# Side-chain replacements in a minibinder against PaaI

The target was the phenylacetic acid degradation protein PaaI from Schleiferiaceae.

Target sequence: MRPEPLAIVQHMMRQDAFSQWLGISVDEVRPGYCRLTMIVRREMTNGFGIAHGGIAYSFADSALAFAANAAGYVAKTVHLSCEYIRPANANDLLQAEAVEKERTHRFSYMEIIITRNTEKVAVLHGMAYLSDKVWSIPPTSSEAQ

Starting binder sequence: SGMTEAELEAERLRAAREINRLLERLAASEEGSEEYDAIIAELQNVIRYYIQVRADLEAIAAQ

Folding the sequences together gives this model.
């Protein structure tokens, strides 16, 4: 029996110091879909207060990974490309929305849109390889009850 | 591109099948081998083409 999508993503987050460093909150996740939020911190910005392009890219990579793995099979990013539309500034609240557009036996193709309010910050196109390995989430000590 | 919507949909499906086939071959190949590297290079080309075909389809849908 496959774990629930949110359980998979929470497990991934616990094992991912980089996604933790980004300060990602998971708003919604289901197979082939993920919506995340994060706040741009000043340490993520250049001398002009503009977030380094790698911040939005990395945020979208987490959204892609979560959406692809939420279906229950271990998935791995094989492509992610980015079109930068608007700069992100310190203290901006960013949203990432990853939506699967096509799925085959071996891949998921997704569009990821990064927004601040209703304005696009970046548009990304990603592809994840889908393995035959099924997620298994080991219990934690707090689950002894 | 110059292709009709129907031709682009056919190309999307063809490219998607090829990507799937290449990923199957990649999974069966030995990481670090010449075959593995050759599959990666071909996969990169087909993925780029697939993404362009999808972009062309979206441009038609926006008209």
């Amino acid at each position: 029996m496959r774990p629930e999508p949110l359980a998979i993503v929470q497990h991934m987050m616990r094992q991912d110091a980089f996604s933790q460093w980004l300060g990602i909150s998971v708003d919604e996740v289901r197979p082939g879909y993920c919506r995340l939020t994060m706040i741009v911190r000043r340490e993520m910005t250049n001398g002009f207060g503009i977030a380094h392009g790698g911040i939005a890219y990395s945020f979208a990579d987490s959204a892609l990974a979560f959406a692809a793995n939420a279906a229950g099979y271990v998935a791995k990013t094989v492509h992610l490309s980015c079109e930068y539309i608007r700069p992100a500034n310190a203290n901006d609240l960013l949203q990432a929305e990853a939506v699967e557009k096509e799925r085959t036996h071996r891949f998921s193709y997704m569009e990821i849109i990064i927004t601040r309010n209703t304005e696009k910050v970046a548009v990304l196109h990603g592809m994840a390889y889908l393995s035959d390995k099924v997620w298994s989430i080991p219990p934690t000590s707090s689950e002894a009850q | 591109s110059g292709m009709t919507e129907a031709e682009l949909e056919a190309e999307r499906l063809r490219a998607a099948r090829e990507i799937n086939r290449l990923l199957e071959r990649l999974a069966a190949s030995e990481e670090g081998s010449e075959e593995y590297d050759a599959i990666i290079a071909e996969l990169q080309n087909v993925i780029r083409y697939y993404i362009q075909v999808r972009a062309d389809l979206e441009a038609i849908a926006a008209q």

All structures and effects on binding were computed, not measured.

## N20Y and I47A

Predicted affinity decreased sharply with N20Y and I47A. In the starting binder, Asn20 hydrogen-bonded to target Thr104 and the backbone of His105 and Arg106, while Ile47 lay against target His79 and Met127. The mutant could not be placed reliably. Lost loop hydrogen bonds, reduced nonpolar contact or both may have been responsible.

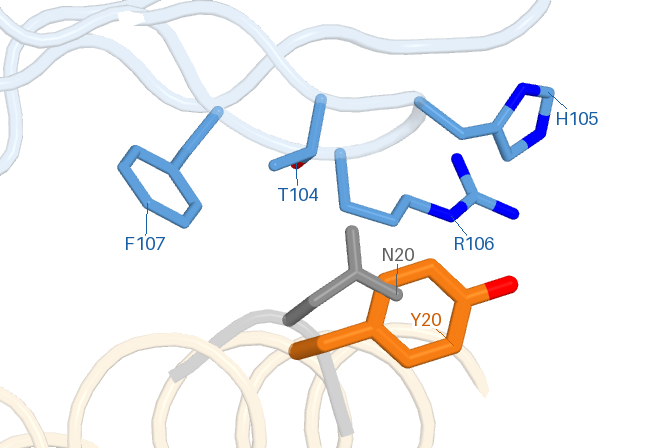
N20Y beside target Thr104, His105, Arg106 and Phe107, with the old side chain gray, the new one orange and target residues blue. Only one of the repeated predictions is pictured each time, with dashes for its possible hydrogen bonds; some don't hold up in repeat predictions, and the text doesn't count them.

## A16V

A16V was predicted to improve binding greatly. On the binder's first helix, Ala16 had contacted target Phe107, and valine reached target Glu102 as well. Its extra methyl groups probably filled space beside the aromatic ring. This mutant became the incumbent, the design on which subsequent replacements were made.

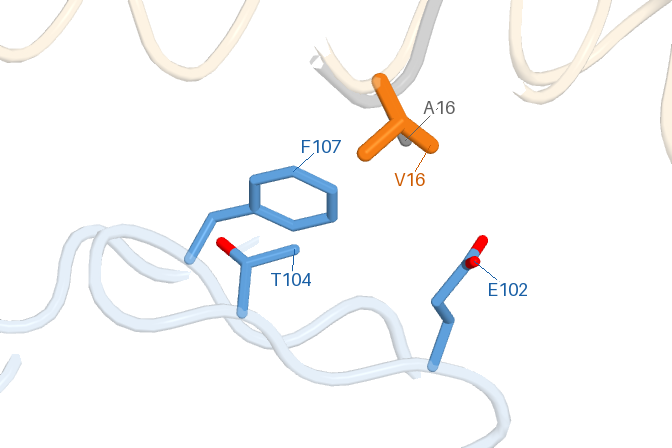
A16V with target Glu102, Thr104 and Phe107.

## R54L

R54L was predicted to destabilize the complex substantially. Arg54, on the binder's second helix, formed a salt bridge with target Glu102 and rested against Tyr109. Leucine kept only the tyrosine contact, suggesting that nonpolar packing could not substitute for the charge pair.

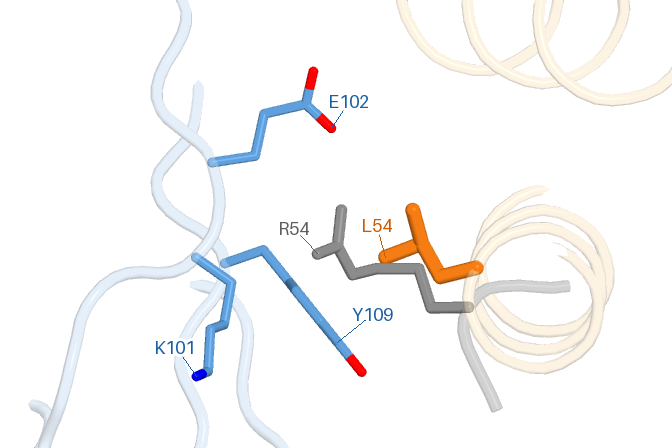
R54L near target Lys101, Glu102 and Tyr109.

## L23D and R54W

Combining L23D with R54W caused a large decrease in predicted affinity. No dependable binding mode emerged. Aspartate would put a charge where binder Leu23 had nestled against target Arg106, Phe107 and Tyr129, and tryptophan could not preserve the salt bridge to target Glu102. Either could account for the loss.

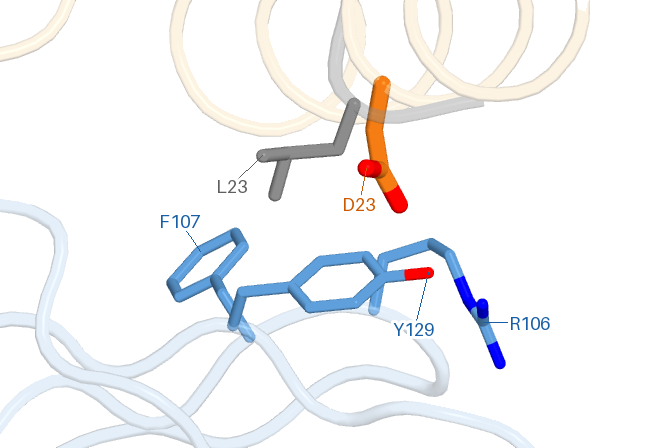
L23D overlaid on the incumbent's pose, with target Arg106, Phe107 and Tyr129.

## L23A and Q44N

The L23A and Q44N pair was predicted to impair binding. Binder Ala23 still met target Arg106 and Tyr129 but no longer reached Phe107. Binder Asn44 grazed target Val78, whereas glutamine had lacked a lasting partner. The missing aromatic contact seemed the likelier cause, although the replacements were not separated.

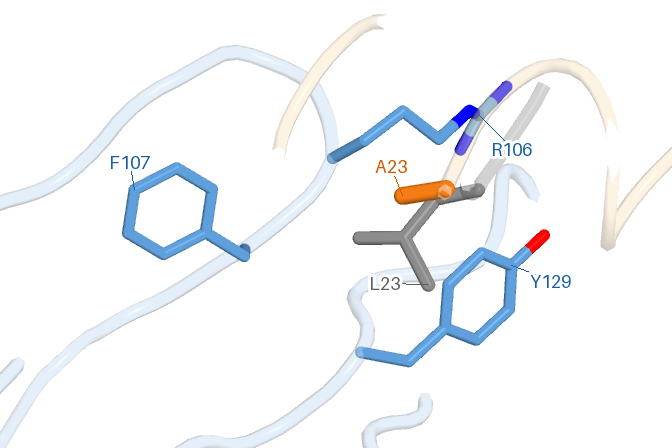
L23A facing target Arg106, Phe107 and Tyr129.

## I19S and Q44M

With I19S and Q44M, predicted affinity decreased steeply. The mutant's position on the target was uncertain. Binder Ile19 had contacted target Phe107 and Met127, a nonpolar surface that a small, polar serine would probably cover poorly. The contribution of binder Met44 remained unknown.

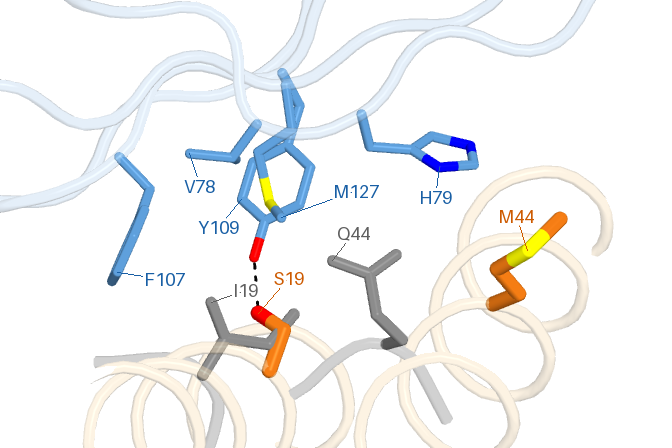
I19S and Q44M with target Val78, His79, Phe107, Tyr109 and Met127.

## I47Y and Y50W

Together, I47Y and Y50W were predicted to impair binding severely. Binder Tyr47 retained isoleucine's contacts with target His79 and Met127. Binder Trp50 lay against target Glu102, Phe107, Tyr109 and Met127 but lacked tyrosine's hydrogen bond to Glu102. Binder Ile51 also lost contact with target His79 and His125, so the larger rings may have disturbed neighboring packing.

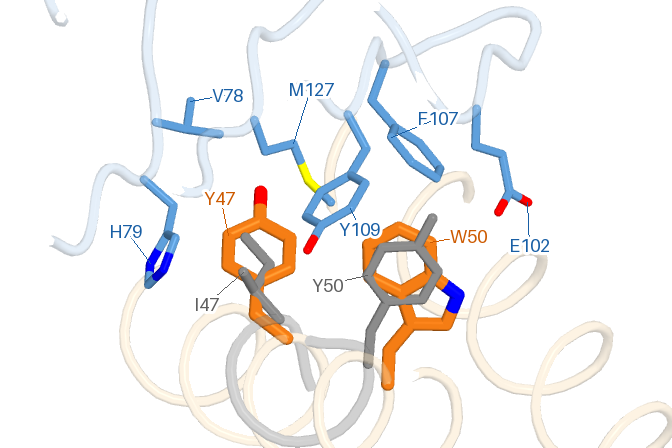
I47Y and Y50W with target His79, Glu102, Phe107, Tyr109 and Met127.

## I19V and I51Y

The mutant carrying I19V and I51Y showed a large decrease in predicted affinity. Binder Val19 still met target Phe107 and Met127, while binder Tyr51 kept contact with target His79, Tyr109 and His125 and added a hydrogen bond to His79. These contacts did not explain the loss.

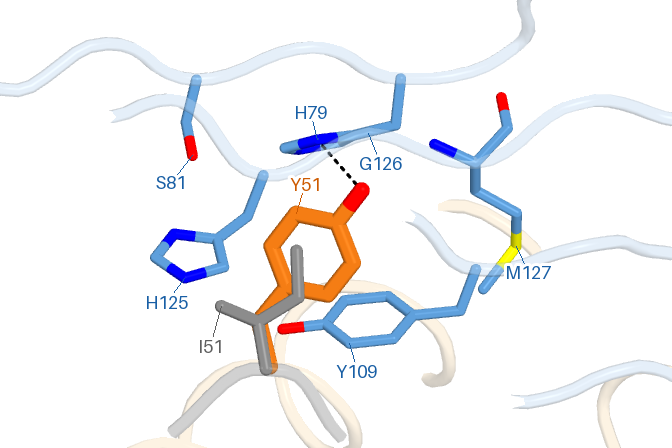
I51Y beside target His79, Tyr109 and His125.

## E24D and Y49R

Predicted affinity was essentially unchanged by E24D and Y49R, and the incumbent was retained. Binder Asp24 preserved glutamate's salt bridge to target Arg106, suggesting that either acid could serve. Binder position 49 had no persistent target contact as tyrosine or arginine.

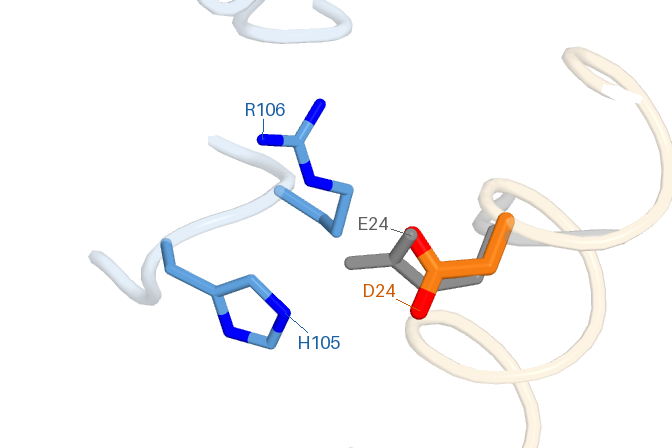
E24D near target His105 and Arg106.

## E24D and A27E

Predicted affinity increased when E24D was paired with A27E. Binder Asp24 kept the salt bridge to target Arg106 and gained a hydrogen bond to His105. Whereas binder Ala27 had only brushed target Tyr129, glutamate hydrogen-bonded to it and to the Asp132 backbone, and lay against Arg106, Ser131 and Asp132. Binder Leu26 also gained contact with target Tyr129, while binder Ile51 parted from target His125.

The new hydrogen bonds plausibly outweighed repulsion from target Asp132. The earlier neutral result involving E24D pointed toward A27E without isolating it. Both replacements were carried forward.

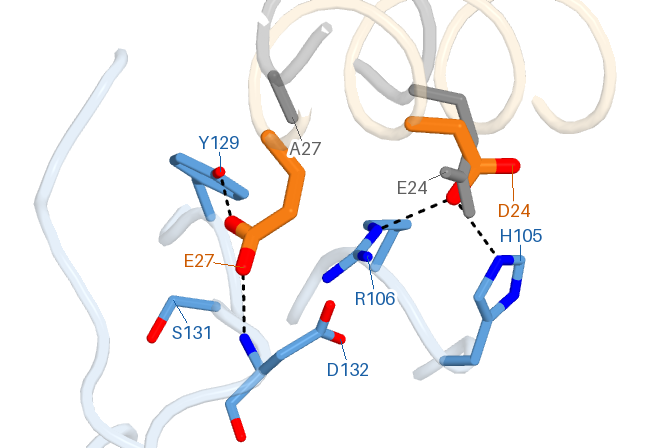
E24D and A27E with target His105, Arg106, Tyr129, Ser131 and Asp132.

## R12W and L23F

R12W with L23F was predicted to destabilize the complex strongly. Binder Arg12 had formed a salt bridge with target Glu102, but tryptophan found no stable partner. Binder Phe23 kept target Phe107 while exchanging Arg106 and Tyr129 for Val78 and Met127, and binder Leu26 also lost target Tyr129. Both the missing charge pair and the shifted packing may have contributed.

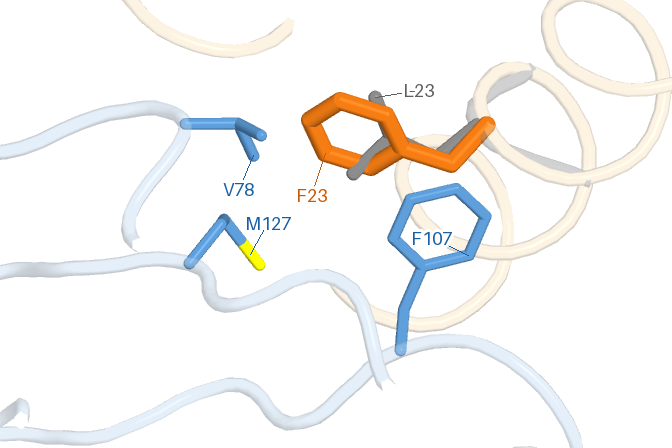
L23F with target Val78, Phe107 and Met127, the earlier binder superimposed on the mutant's pose.

## E27R

E27R decreased predicted affinity. Arginine formed a salt bridge with target Asp132 but sat near the like-charged Arg106 and gave up glutamate's hydrogen bonds. Among other shifts, binder Asp24 lost its hydrogen bond to target His105, and binder Leu26 left target Tyr129. The hydrogen-bond network apparently mattered more than complementing one nearby charge.

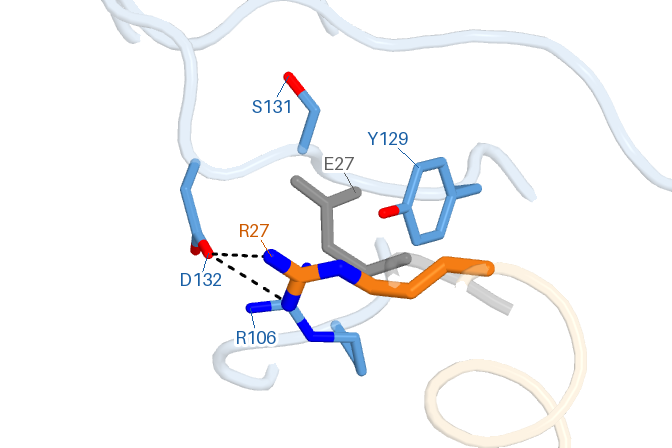
E27R among target Arg106, Tyr129, Ser131 and Asp132.

## I51K and R54Q

A pronounced decrease in predicted affinity followed I51K and R54Q. The complex could not be modelled with confidence. Lysine introduced a charge where binder Ile51 had met the rings of target His79 and Tyr109, and glutamine removed the charge that paired with target Glu102. Either change could have been costly.

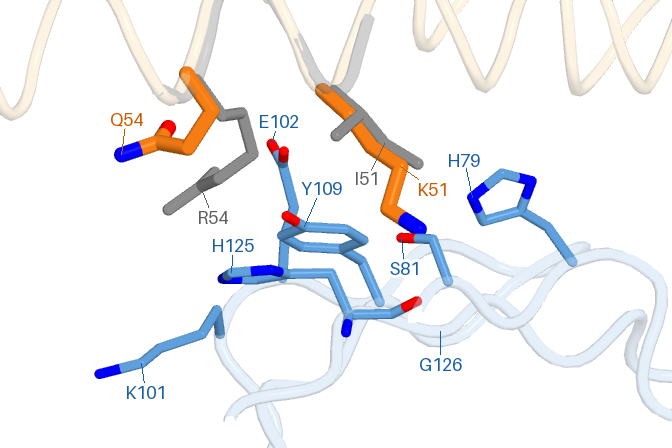
I51K and R54Q overlaid on the incumbent's pose, near target His79, Glu102, Tyr109 and His125.

## N45P and I51V

N45P and I51V together were predicted to stabilize the complex, and both entered the incumbent. Binder Val51 kept contact with target His79 but lost Tyr109. Position 45, in the binder's second helix, made no lasting target contact before or after. The contacts offered no clear reason for the gain, particularly as proline usually strains a helix, and neither replacement could be credited alone.

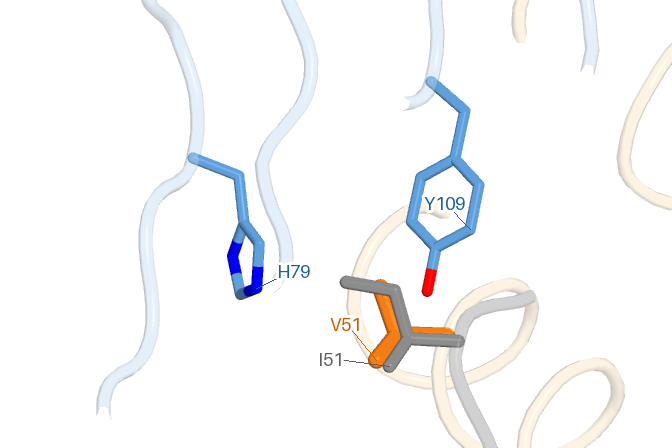
I51V beside target His79 and Tyr109.

## D37L

D37L had no appreciable effect on predicted affinity and was not retained. Neither side chain at this second-helix position engaged the target steadily. A salt bridge appeared between binder Glu31 and target Lys76 without evident benefit.

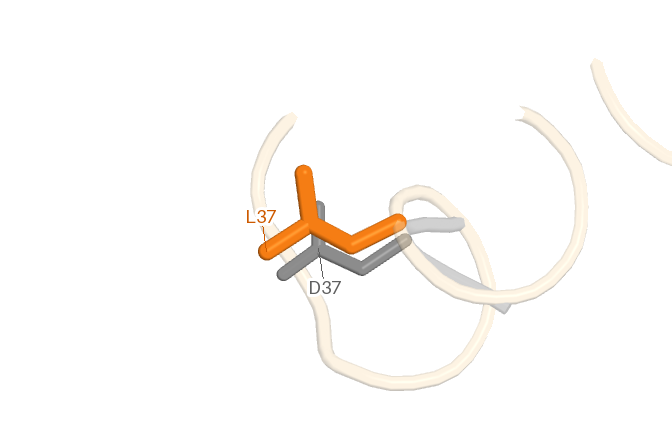
D37L, with no target residue close enough to be drawn.

## I19K and E27D

The replacements I19K and E27D were predicted to impair binding greatly. No reliable arrangement of the complex was obtained. Lysine probably suited the nonpolar target residues Phe107 and Met127 less well than isoleucine, and the shorter aspartate may have fallen short of glutamate's hydrogen-bond partners, target Tyr129 and the Asp132 backbone.

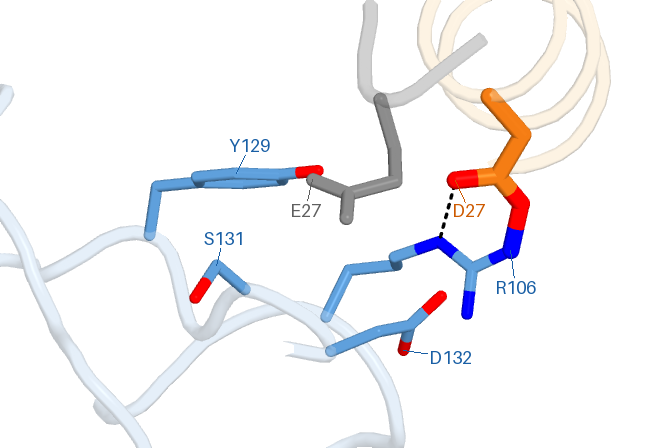
E27D with target Arg106, Tyr129, Ser131 and Asp132.

## R12H and Y50L

Predicted affinity decreased markedly with R12H and Y50L. Binder His12 made a hydrogen bond to target Glu102 in place of arginine's salt bridge. Binder Leu50 lost tyrosine's hydrogen bond to that glutamate and its contact with target Tyr109, and only skimmed Phe107 and Met127. Both changes thus plausibly weakened the interactions around target Glu102.

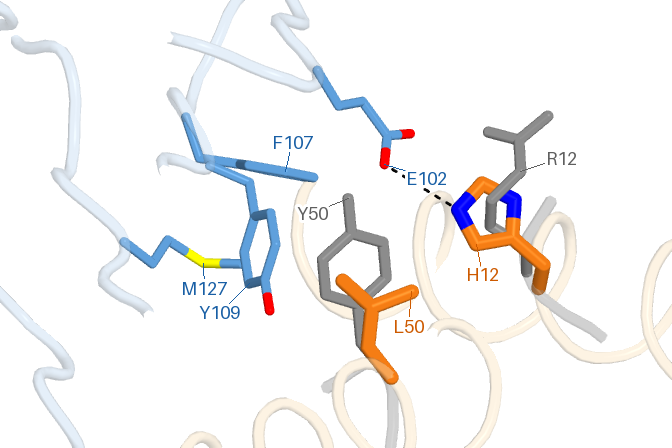
R12H and Y50L with target Glu102, Phe107, Tyr109 and Met127.

## V16G and R54I

V16G combined with R54I was predicted to destabilize the complex severely. Binder Gly16 scarcely reached target Phe107, and binder Ile54 kept target Tyr109 but lost the Glu102 salt bridge. Contacts gained elsewhere evidently did not compensate. The result agreed with the single replacements at these positions, and glycine may also have loosened the helix.

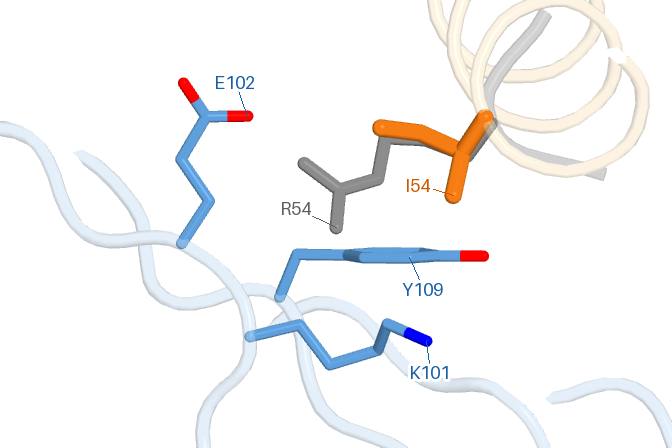
R54I near target Lys101, Glu102 and Tyr109.

## Y50I

Y50I alone produced a large decrease in predicted affinity. Binder Tyr50 had hydrogen-bonded to target Glu102 while resting against Phe107, Tyr109 and Met127. Isoleucine retained only a glancing contact with that methionine. Consistent with the leucine and tryptophan mutants, this suggested that the site favored tyrosine's combination of ring and hydroxyl.

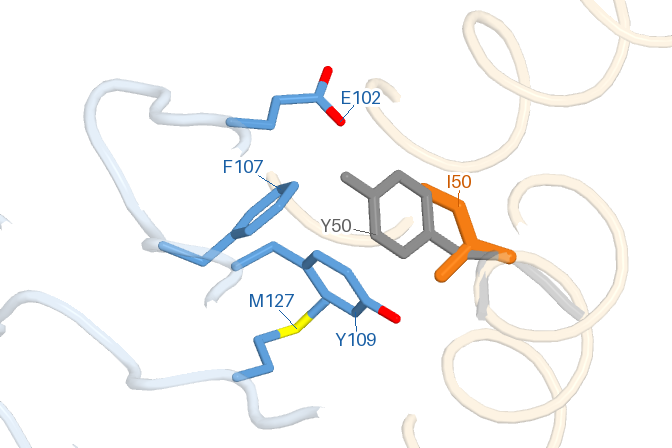
Y50I facing target Glu102, Phe107, Tyr109 and Met127.

## A16V, E24D, A27E, N45P and I51V combined

The best design carried these five replacements, which together greatly increased predicted affinity over the starting binder. Its interface was modelled with confidence.

Final binder sequence: SGMTEAELEAERLRAVREINRLLDRLEASEEGSEEYDAIIAELQPVIRYYVQVRADLEAIAAQ

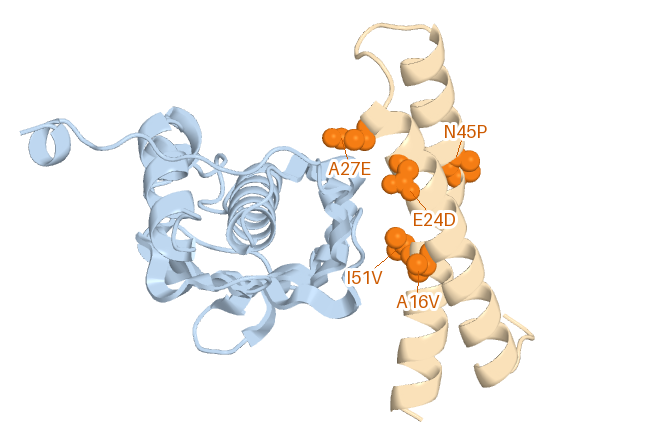
The final complex, with the target pale blue, the binder pale orange and side chains differing from the start as orange spheres.

The predictions favored a binder that covered target Phe107, Met127 and Tyr129 with medium-sized aliphatic side chains, supplied by Val16, Ile19, Leu23 and Leu26. On the second helix, binder Ile47 and Val51 met target His79, and binder Tyr50 combined aromatic packing with a hydrogen bond to target Glu102. Binder Arg12 and Arg54 paired with that same glutamate, with single replacements giving the clearest support for keeping Tyr50 and Arg54. Along the target's loops, the preferred binder residues were polar: Asn20 at Thr104, an acid in position 24 at Arg106, and Glu27 reaching the Asp132 backbone and nearby Tyr129.

The predictions disfavored removing the partners of target Glu102, shrinking binder positions 16, 19 or 23, and reversing the charge at 27. Mutants with charges at binder positions 19, 23 or 51, or larger aromatic residues at 20, 23, 47, 50 or 51, also fared poorly, although each carried a second replacement that may have shared responsibility.